# Fitting two helices to a Smr/MutS family protein

How does a small protein grip a surface that is part grease and part charge? Our target, a Smr/MutS family protein from Bacillota, poses just that problem. On one side, its helices mix leucines with acidic and basic side chains. On the other, strands and loops present nonpolar side chains beside exposed backbone. A binder has to cover the nonpolar parts while leaving polar groups with partners or water.

Here is the target: MNKKNKKPPKNLKPGDIVTLLNLNQTGTVMSEPDKDGNLVVQVGIMKINVHVSNLARAKNDELADENFGTRKIITSKAKYIKTELDLRGKTLEEALLDTDKYLDDAYIAGLKQVTIIHGKGTGVLRAGIKQLLKSHRHVKDFRLGSFGEGGTGVTIVELK

We start from this two-helix, 63-residue minibinder: SRRDRILEALKRFHEEFMAQGAELAAQLERVGDTDNARLVKRQMAEARAKYLATVAEIRRRNQ

The two are predicted to dock like this:
């Protein structure tokens, strides 16, 4: 028997983090609820259709640095090698290629830490970049960003 | 090679995508949400088709 939320969350917007009460999992809102209260929620990298009554709002996304990603799109090219790489809007193949090239260049340039901006969106870029970083010869370690670094929309990479 | 590293990353991503999809579909079936289980399985089939096409395109480009 599915448990229903007597006070369903209101004003859900794409990007909001919710808990799916019948699965006891978190997901990301992908669409505003329709007139019947149904919406698309992403769980991991899969999308499912849920009713607002099956959701409770989670606050983790509210701590993400939403302004960080927007400002990084206009990063100046004052030097030959940047400390950040913005992958938003790219296909997974493009993102993997650009990241591999960038890490080689950053390593040669002597950088010890770089930021990969993949966004929070569908999670596809984040998941694909993770696979590349796990085996990249110049990568010492990596982690998702913390509050103030861009949150889960970025990966912080430490180079060897 | 960079090509080989990209193909390996795509393969690992695809395998993780399929594993996550299978687990989510099973969870949905256990709670009786068969419509969403079918939706997840359809997404898995679409992802496999895209993966195979992407791999074929990379191999065709010979770059």
């Amino acid at each position: 028997m599915n448990k229903k939320n007597k006070k369903p969350p209101k004003n859900l917007k794409p990007g909001d983090i919710v808990t799916l009460l019948n699965l006891n999992q978190t997901g990301t809102v992908m669409s505003e609820p329709d007139k019947d209260g149904n919406l698309v929620v992403q769980v991991g990298i899969m999308k499912i259709n849920v009713h607002v009554s099956n959701l409770a709002r989670a606050k983790n996304d509210e701590l993400a640095d939403e302004n960080f990603g927007t400002r990084k799109i206009i990063t100046s090219k004052a030097k030959y090698i940047k400390t950040e790489l913005d992958l938003r809007g790219k296909t997974l193949e493009e993102a993997l290629l650009d990241t591999d090239k960038y890490l080689d260049d950053a390593y040669i340039a002597g950088l010890k830490q770089v930021t990969i901006i993949h966004g929070k969106g569908t999670g596809v870029l984040r998941a694909g970049i993770k696979q590349l970083l796990k085996s990249h010869r110049h990568v010492k370690d990596f982690r998702l960003g913390s509050f103030g670094e861009g949150g889960t929309g970025v990966t912080i990479v430490e180079l060897k | 090679s960079r090509r080989d590293r990209i193909l390996e990353a795509l393969k690992r991503f695809h395998e993780e995508f399929m594993a996550q999809g299978a687990e989510l579909a099973a969870q949905l079936e256990r709670v009786g949400d068969t419509d969403n289980a079918r939706l997840v399985k359809r997404q898995m089939a679409e992802a496999r088709a895209k993966y195979l096409a992407t791999v074929a395109e990379i191999r065709r480009r010979n770059q």

All the structures and outcomes we discuss are computed, and none is an experimental measurement. Each round makes substitutions in the incumbent, the best design so far, and is judged against it.

## The rim and the start of helix 1

We begin with Leu39→Pro in the binder's helix 2, where leucine only grazes the target's Lys47, Ile48 and Asn49. With the incumbent as the baseline, predicted affinity stays about level. Proline makes no lasting contact, and binder Val31 loses touch with target Leu23. Proline usually strains a helix, but this rim position apparently matters little to the interface. We keep the starting design.

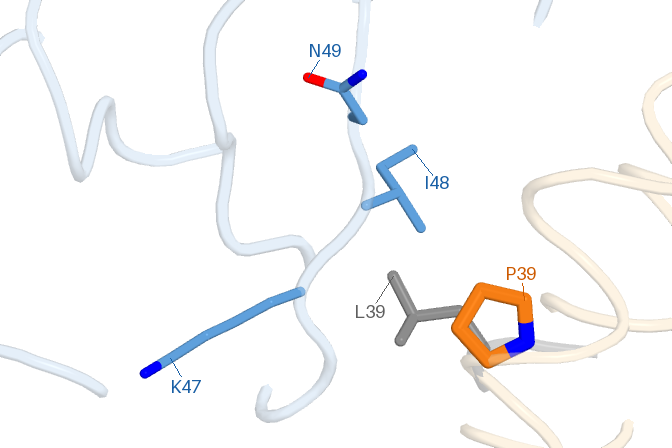
Leu39→Pro beside target Lys47, Ile48 and Asn49, with the old side chain in gray, the new one in orange and target residues in blue. Throughout, dashed lines are the polar contacts of just the one model drawn; a bond that most other predictions lack is treated as absent in the text.

Next comes Ile6→Val + Leu39→Met. Binder Ile6, in helix 1, rests on the target's Leu96 and Leu97, while Leu39 sits at the rim. In this variant, the modelled interaction is preserved. Valine reaches both leucines despite having one carbon fewer, and methionine finds no steady partner. Neither substitution is carried forward.

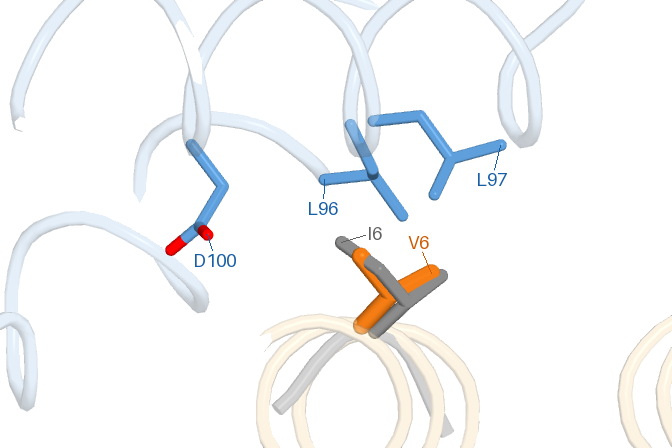
Ile6→Val with target Leu96, Leu97 and Asp100.

Now take Arg2→Lys. The binder's arginine lies against target Leu97, Asp100 and Lys101 and forms salt bridges with Asp100 and Asp104. With lysine, predicted binding holds steady. Lysine only brushes Asp100, but binder Ile6 now reaches that residue, and binder Phe17 trades target Met46 for Gly44 and Ala127. Those adjustments may offset the lost bridges, or the bridges may be worth little so close to water. The incumbent stays.

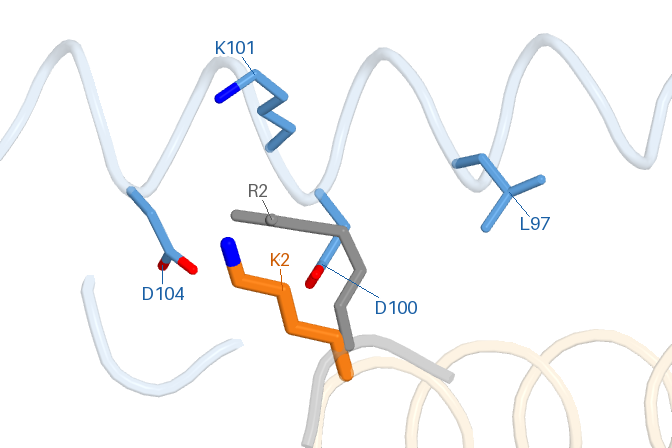
Arg2→Lys with target Leu97, Asp100, Lys101 and Asp104.

## The middle of helix 1

Phe13→Lys replaces a binder ring that nestles among the target's Leu92, Val124, Ala127 and Gly128. Against the incumbent, this raises predicted affinity. The binder shifts its pose, Lys13 lies against target Lys101, and binder Arg2 loses its contacts with Leu97 and Asp100. Leaving a nonpolar patch for a like-charged neighbor hardly sounds favorable, and the contacts do not explain the gain. The Lys13 design becomes the incumbent.

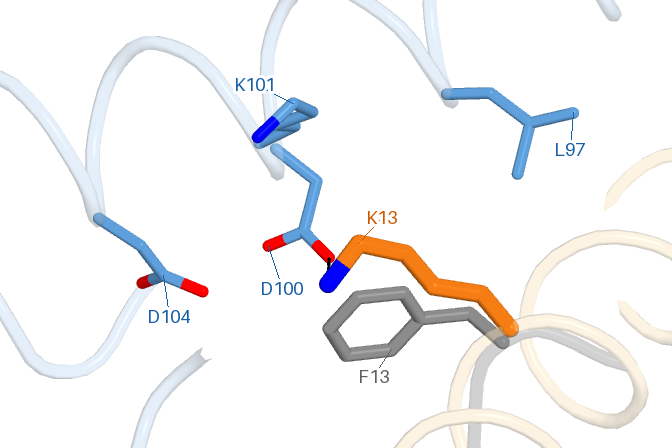
Phe13→Lys with target Leu97, Asp100, Lys101 and Asp104, the old binder laid onto the new pose.

## Facing the target's strands

Farther along helix 1 we try Gln27→His, at a glutamine that hydrogen-bonds to target Gln25. In this variant, the interaction is predicted to weaken. The pose moves, and histidine settles against target Leu23. Its stiffer side chain may be unable to reproduce glutamine's hydrogen bond, so Gln27 stays.

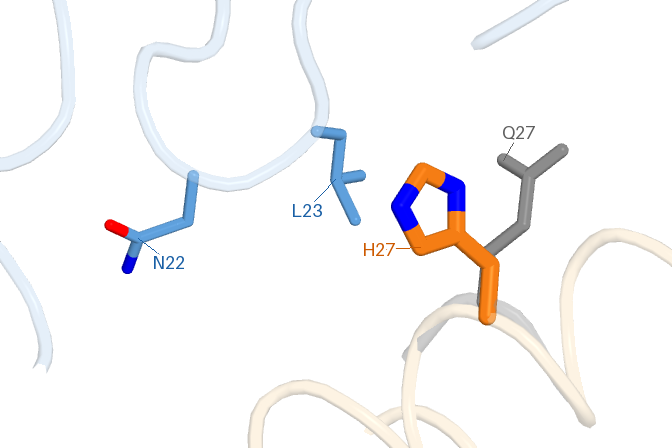
Gln27→His near target Asn22 and Leu23, the old binder laid onto the new pose.

Leu24→Ile + Leu28→Gln alters two binder leucines a turn apart. Leu24 covers target Val43 and Met46, and Leu28 covers target Leu23 and Ile48. With this pair, computed binding weakens sharply. No reliable pose emerges, so we have no new contacts to read. Reshaping one leucine and making the other polar could spoil the nonpolar fit, though we cannot divide the blame. Both leucines remain.

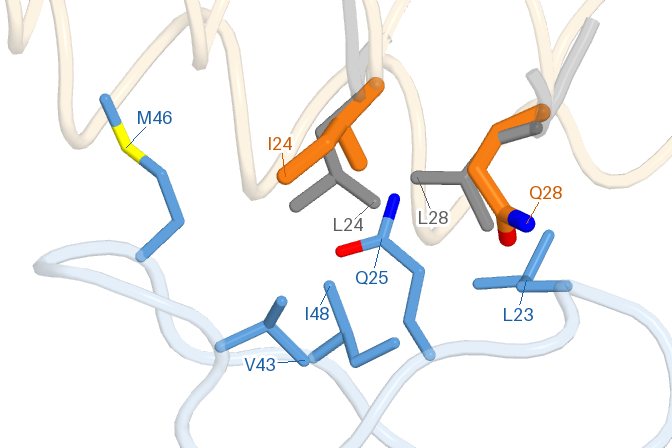
Leu24→Ile + Leu28→Gln with target Leu23, Gln25, Val43, Met46 and Ile48, the variant laid onto the earlier design's pose.

Leu28→Asn changes only the binder leucine that lies on target Leu23 and Ile48. Relative to the incumbent, it greatly lowers predicted affinity, and the binder again cannot be placed with confidence. Asparagine is close to leucine in shape, but its amide would give up water and find no partner between those two side chains. That is a likely cost, and we keep leucine.

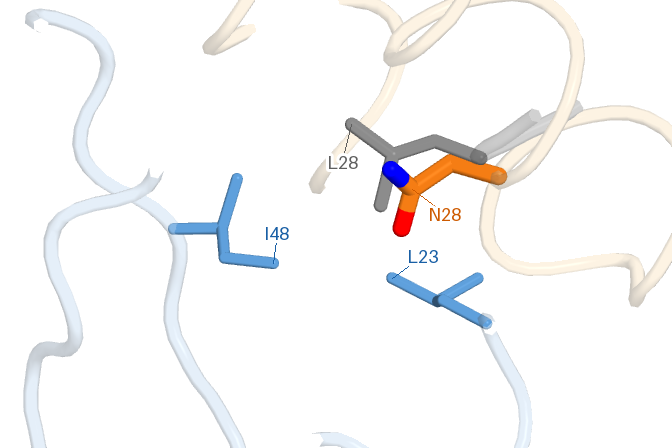
Leu28→Asn with target Leu23 and Ile48.

## The center and the rim together

The next round is Lys13→Phe + Leu39→Val. In the incumbent, binder Lys13 touches target Lys101, and Leu39 skims the target strand from Lys47 to Asn49. In this variant, the modelled interaction is weakened. The pose shifts, phenylalanine contacts target Ile45, Leu92, Val124, Ala127 and Gly128, and binder Arg2 regains Leu97 and Asp100. Valine makes only glancing contact with target Lys47 and Asn49.

The loss agrees with the earlier preference for lysine over phenylalanine, although valine may contribute. A richer set of contacts evidently need not mean stronger predicted binding. Lys13 and Leu39 stay.

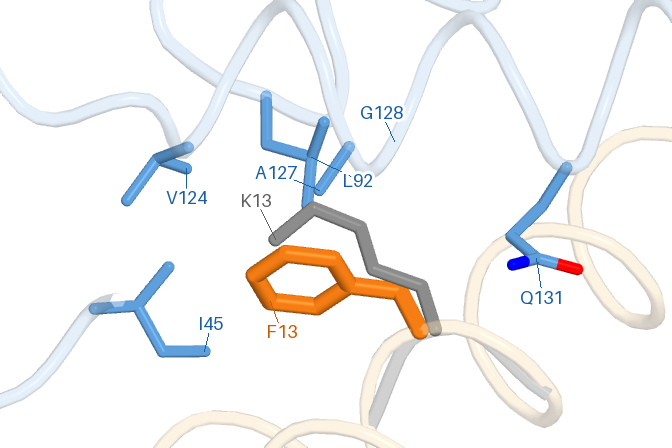
Lys13→Phe with target Ile45, Leu92, Val124, Ala127, Gly128 and Gln131, the old binder laid onto the new pose.

## Helix 2 along the strand edge

Consider Gln43→Met. This binder glutamine lies along target Met46 and Lys47 and hydrogen-bonds to the backbone of Lys47. With methionine, predicted binding weakens, and the pose becomes uncertain. Methionine has similar reach but no amide, which suggests that the backbone hydrogen bond helps locate helix 2. We retain Gln43.

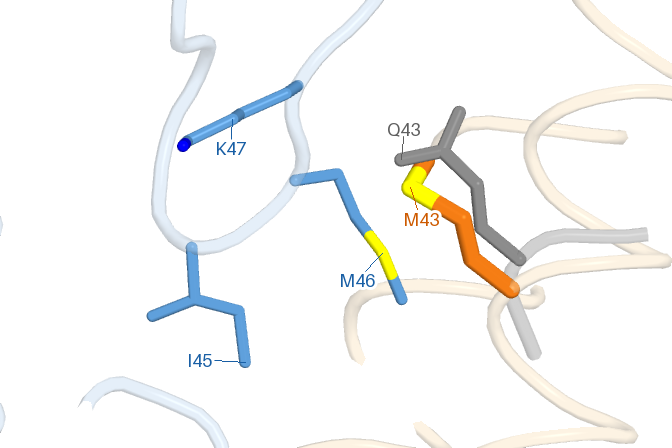
Gln43→Met with target Ile45, Met46 and Lys47.

One turn away, Val40→Trp replaces a small binder side chain that sits on target Met46. Compared with the incumbent, it lowers expected affinity steeply. The prediction settles on no trustworthy arrangement. The indole ring is probably too bulky for a place where helix and strand come close, so valine stays.

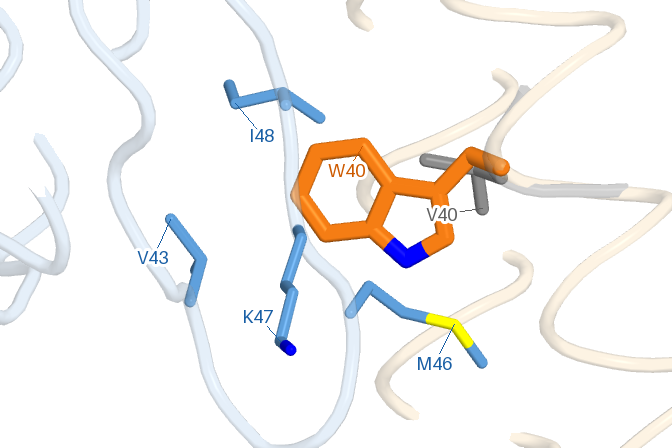
Val40→Trp with target Val43, Met46, Lys47 and Ile48, the variant laid onto the earlier design's pose.

Leu28→Ile + Gln43→Arg involves both helices. Binder Leu28 contacts target Leu23 and Ile48, while Gln43 lies on Met46 and bonds to the Lys47 backbone. In this variant, the predicted interaction is much weaker, with no dependable pose. Isoleucine branches closer to the backbone than leucine, and arginine brings positive charge toward target Lys47. Either could be at fault, and neither is kept.

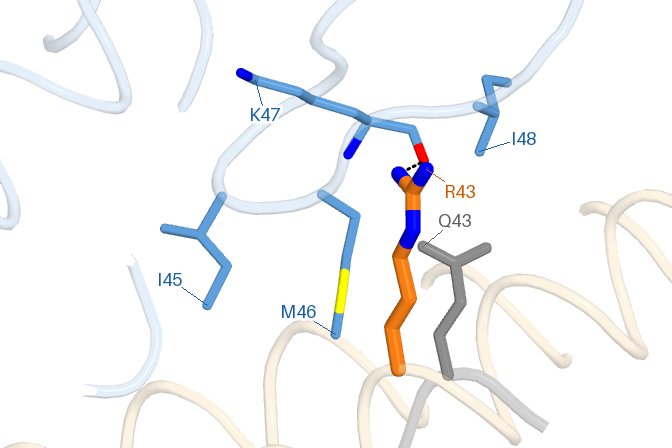
Gln43→Arg with target Ile45, Met46, Lys47 and Ile48.

## Facing the target's helices

We turn to Lys13→Trp + Thr54→Lys. Binder Lys13 rests against target Lys101, and Thr54, in helix 2, has no steady target contact in the incumbent. With these substitutions, predicted binding improves greatly. The pose shifts, and tryptophan covers target Ile45, Leu92, Val124, Ala127 and Gly128 while hydrogen-bonding to the Val124 backbone. Binder Lys54 forms a salt bridge with target Glu93, and binder Arg2 recovers Leu97 and its bridge to Asp100.

Tryptophan offers a broad nonpolar face together with a hydrogen-bond donor that phenylalanine lacks, which may be why it suits this patch. The new charge pair could matter too, and we cannot separate their shares. Both substitutions enter the new incumbent.

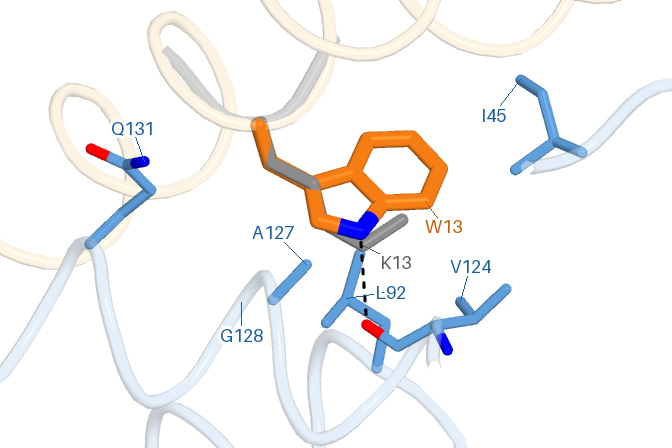
Lys13→Trp with target Ile45, Leu92, Val124, Ala127, Gly128 and Gln131, the old binder laid onto the new pose.

## Along helix 2

Leu39→Arg + Gln43→Ala changes the binder leucine that grazes target residues 47 to 49 and the glutamine that holds target Met46 and the Lys47 backbone. Against the new incumbent, the pair markedly lowers predicted affinity. Arginine just reaches target Asn49, and alanine scarcely meets Met46. Farther off, binder Trp13 loses its hydrogen bond, binder Glu16 loses a salt bridge to target Lys130, and binder Phe17 swaps target Gly44 for Met46. Given the earlier rounds, losing glutamine is the likelier cause, though arginine is not tested alone. The incumbent stands.

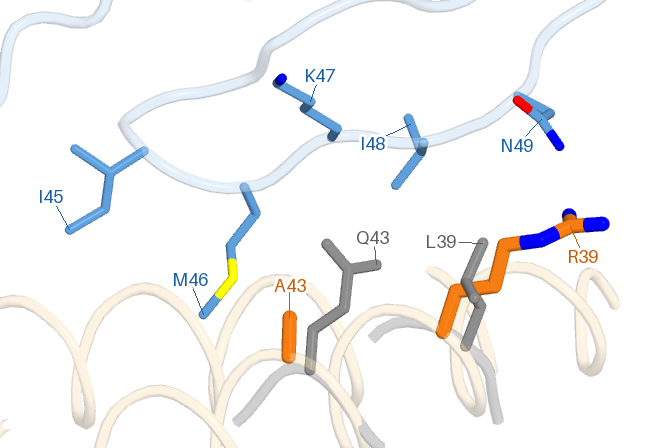
Gln43→Ala + Leu39→Arg with target Ile45, Met46, Lys47, Ile48 and Asn49.

Near the end of helix 2, Arg61→His replaces a binder arginine that forms a salt bridge with target Glu93. In this variant, the computed interaction is weakened. Histidine makes no persistent contact, presumably because it is shorter and mostly uncharged at neutral pH. Arg61 stays.

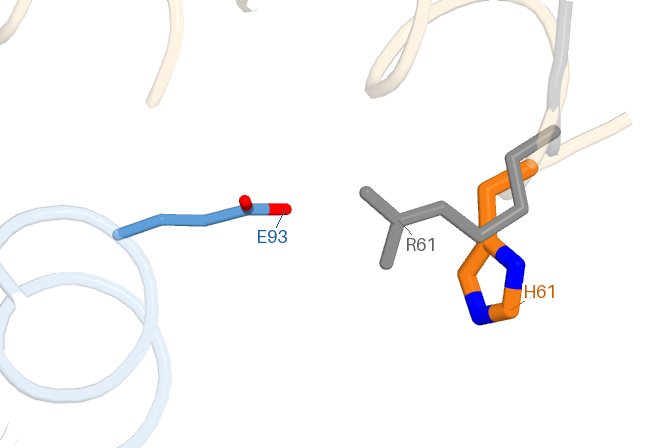
Arg61→His with target Glu93.

## Opposite the target's Gln131

Back in helix 1, Arg12→Val replaces a binder arginine that leans on target Gln131. With valine, predicted binding weakens. Valine still touches Gln131, but the salt bridge from binder Glu16 to target Lys130 disappears. A branched side chain here may disturb that pairing a turn away. We keep the incumbent.

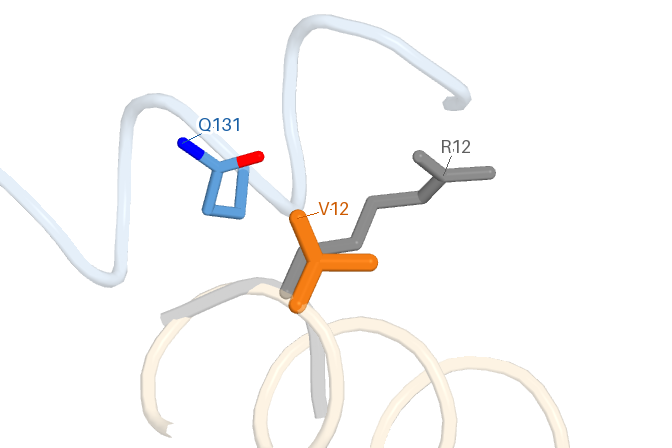
Arg12→Val with target Gln131.

Arg12→Gly removes the same binder side chain, the one against target Gln131, altogether. Relative to the incumbent, it raises predicted affinity. Glycine hardly touches Gln131, while binder Glu16 keeps its bridge to target Lys130 and also has a hydrogen bond to Gln131. Shedding arginine's charge cannot be the whole explanation, since valine does that too. Extra room may help, though glycine ordinarily costs helix stability. This substitution is carried forward.

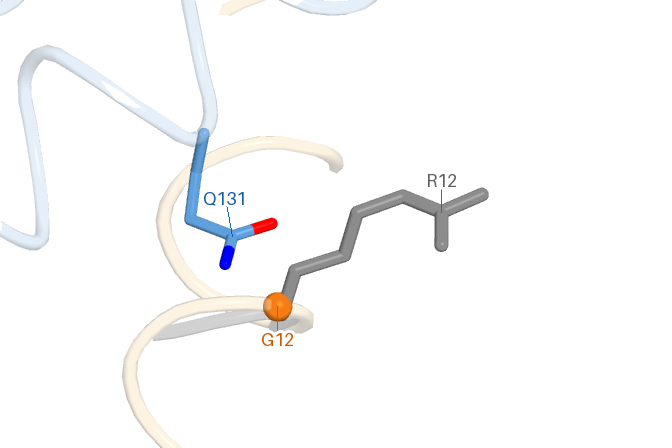
Arg12→Gly with target Gln131.

## What this surface asks of a binder

The best design overall differs from the start by Arg12→Gly + Phe13→Trp + Thr54→Lys. It has a confidently modelled interface and is predicted to bind far better than the starting design.

Its sequence is: SRRDRILEALKGWHEEFMAQGAELAAQLERVGDTDNARLVKRQMAEARAKYLAKVAEIRRRNQ

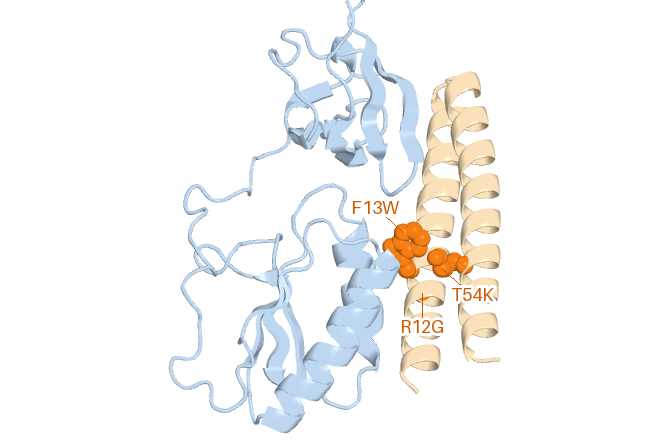
The whole final complex, with the target in pale blue, the binder in pale orange and side chains that differ from the start as orange spheres.

Against the target's helices, the predictions favor binder Trp13 on the patch around Val124, together with Lys54 at target Glu93, a gain seen only as a pair. Glu93 also favors the long, positive side chain of binder Arg61. Opposite target Gln131, glycine does better at binder position 12 than arginine or valine. Binder Arg2 and Arg5 meet target Asp100 and Asp104, although position 2 accepts lysine. Position 6 manages with a smaller nonpolar residue, and position 39 tolerates proline or methionine.

Against the strands, the predictions favor keeping binder Leu28 on target Leu23 and Ile48, compact Val40 on Met46, and the amides of Gln27 and Gln43 for hydrogen bonds to target Gln25 and the Lys47 backbone. The changes they disfavor here are a polar side chain at binder position 28, a bulky ring at 40, and the loss of either glutamine.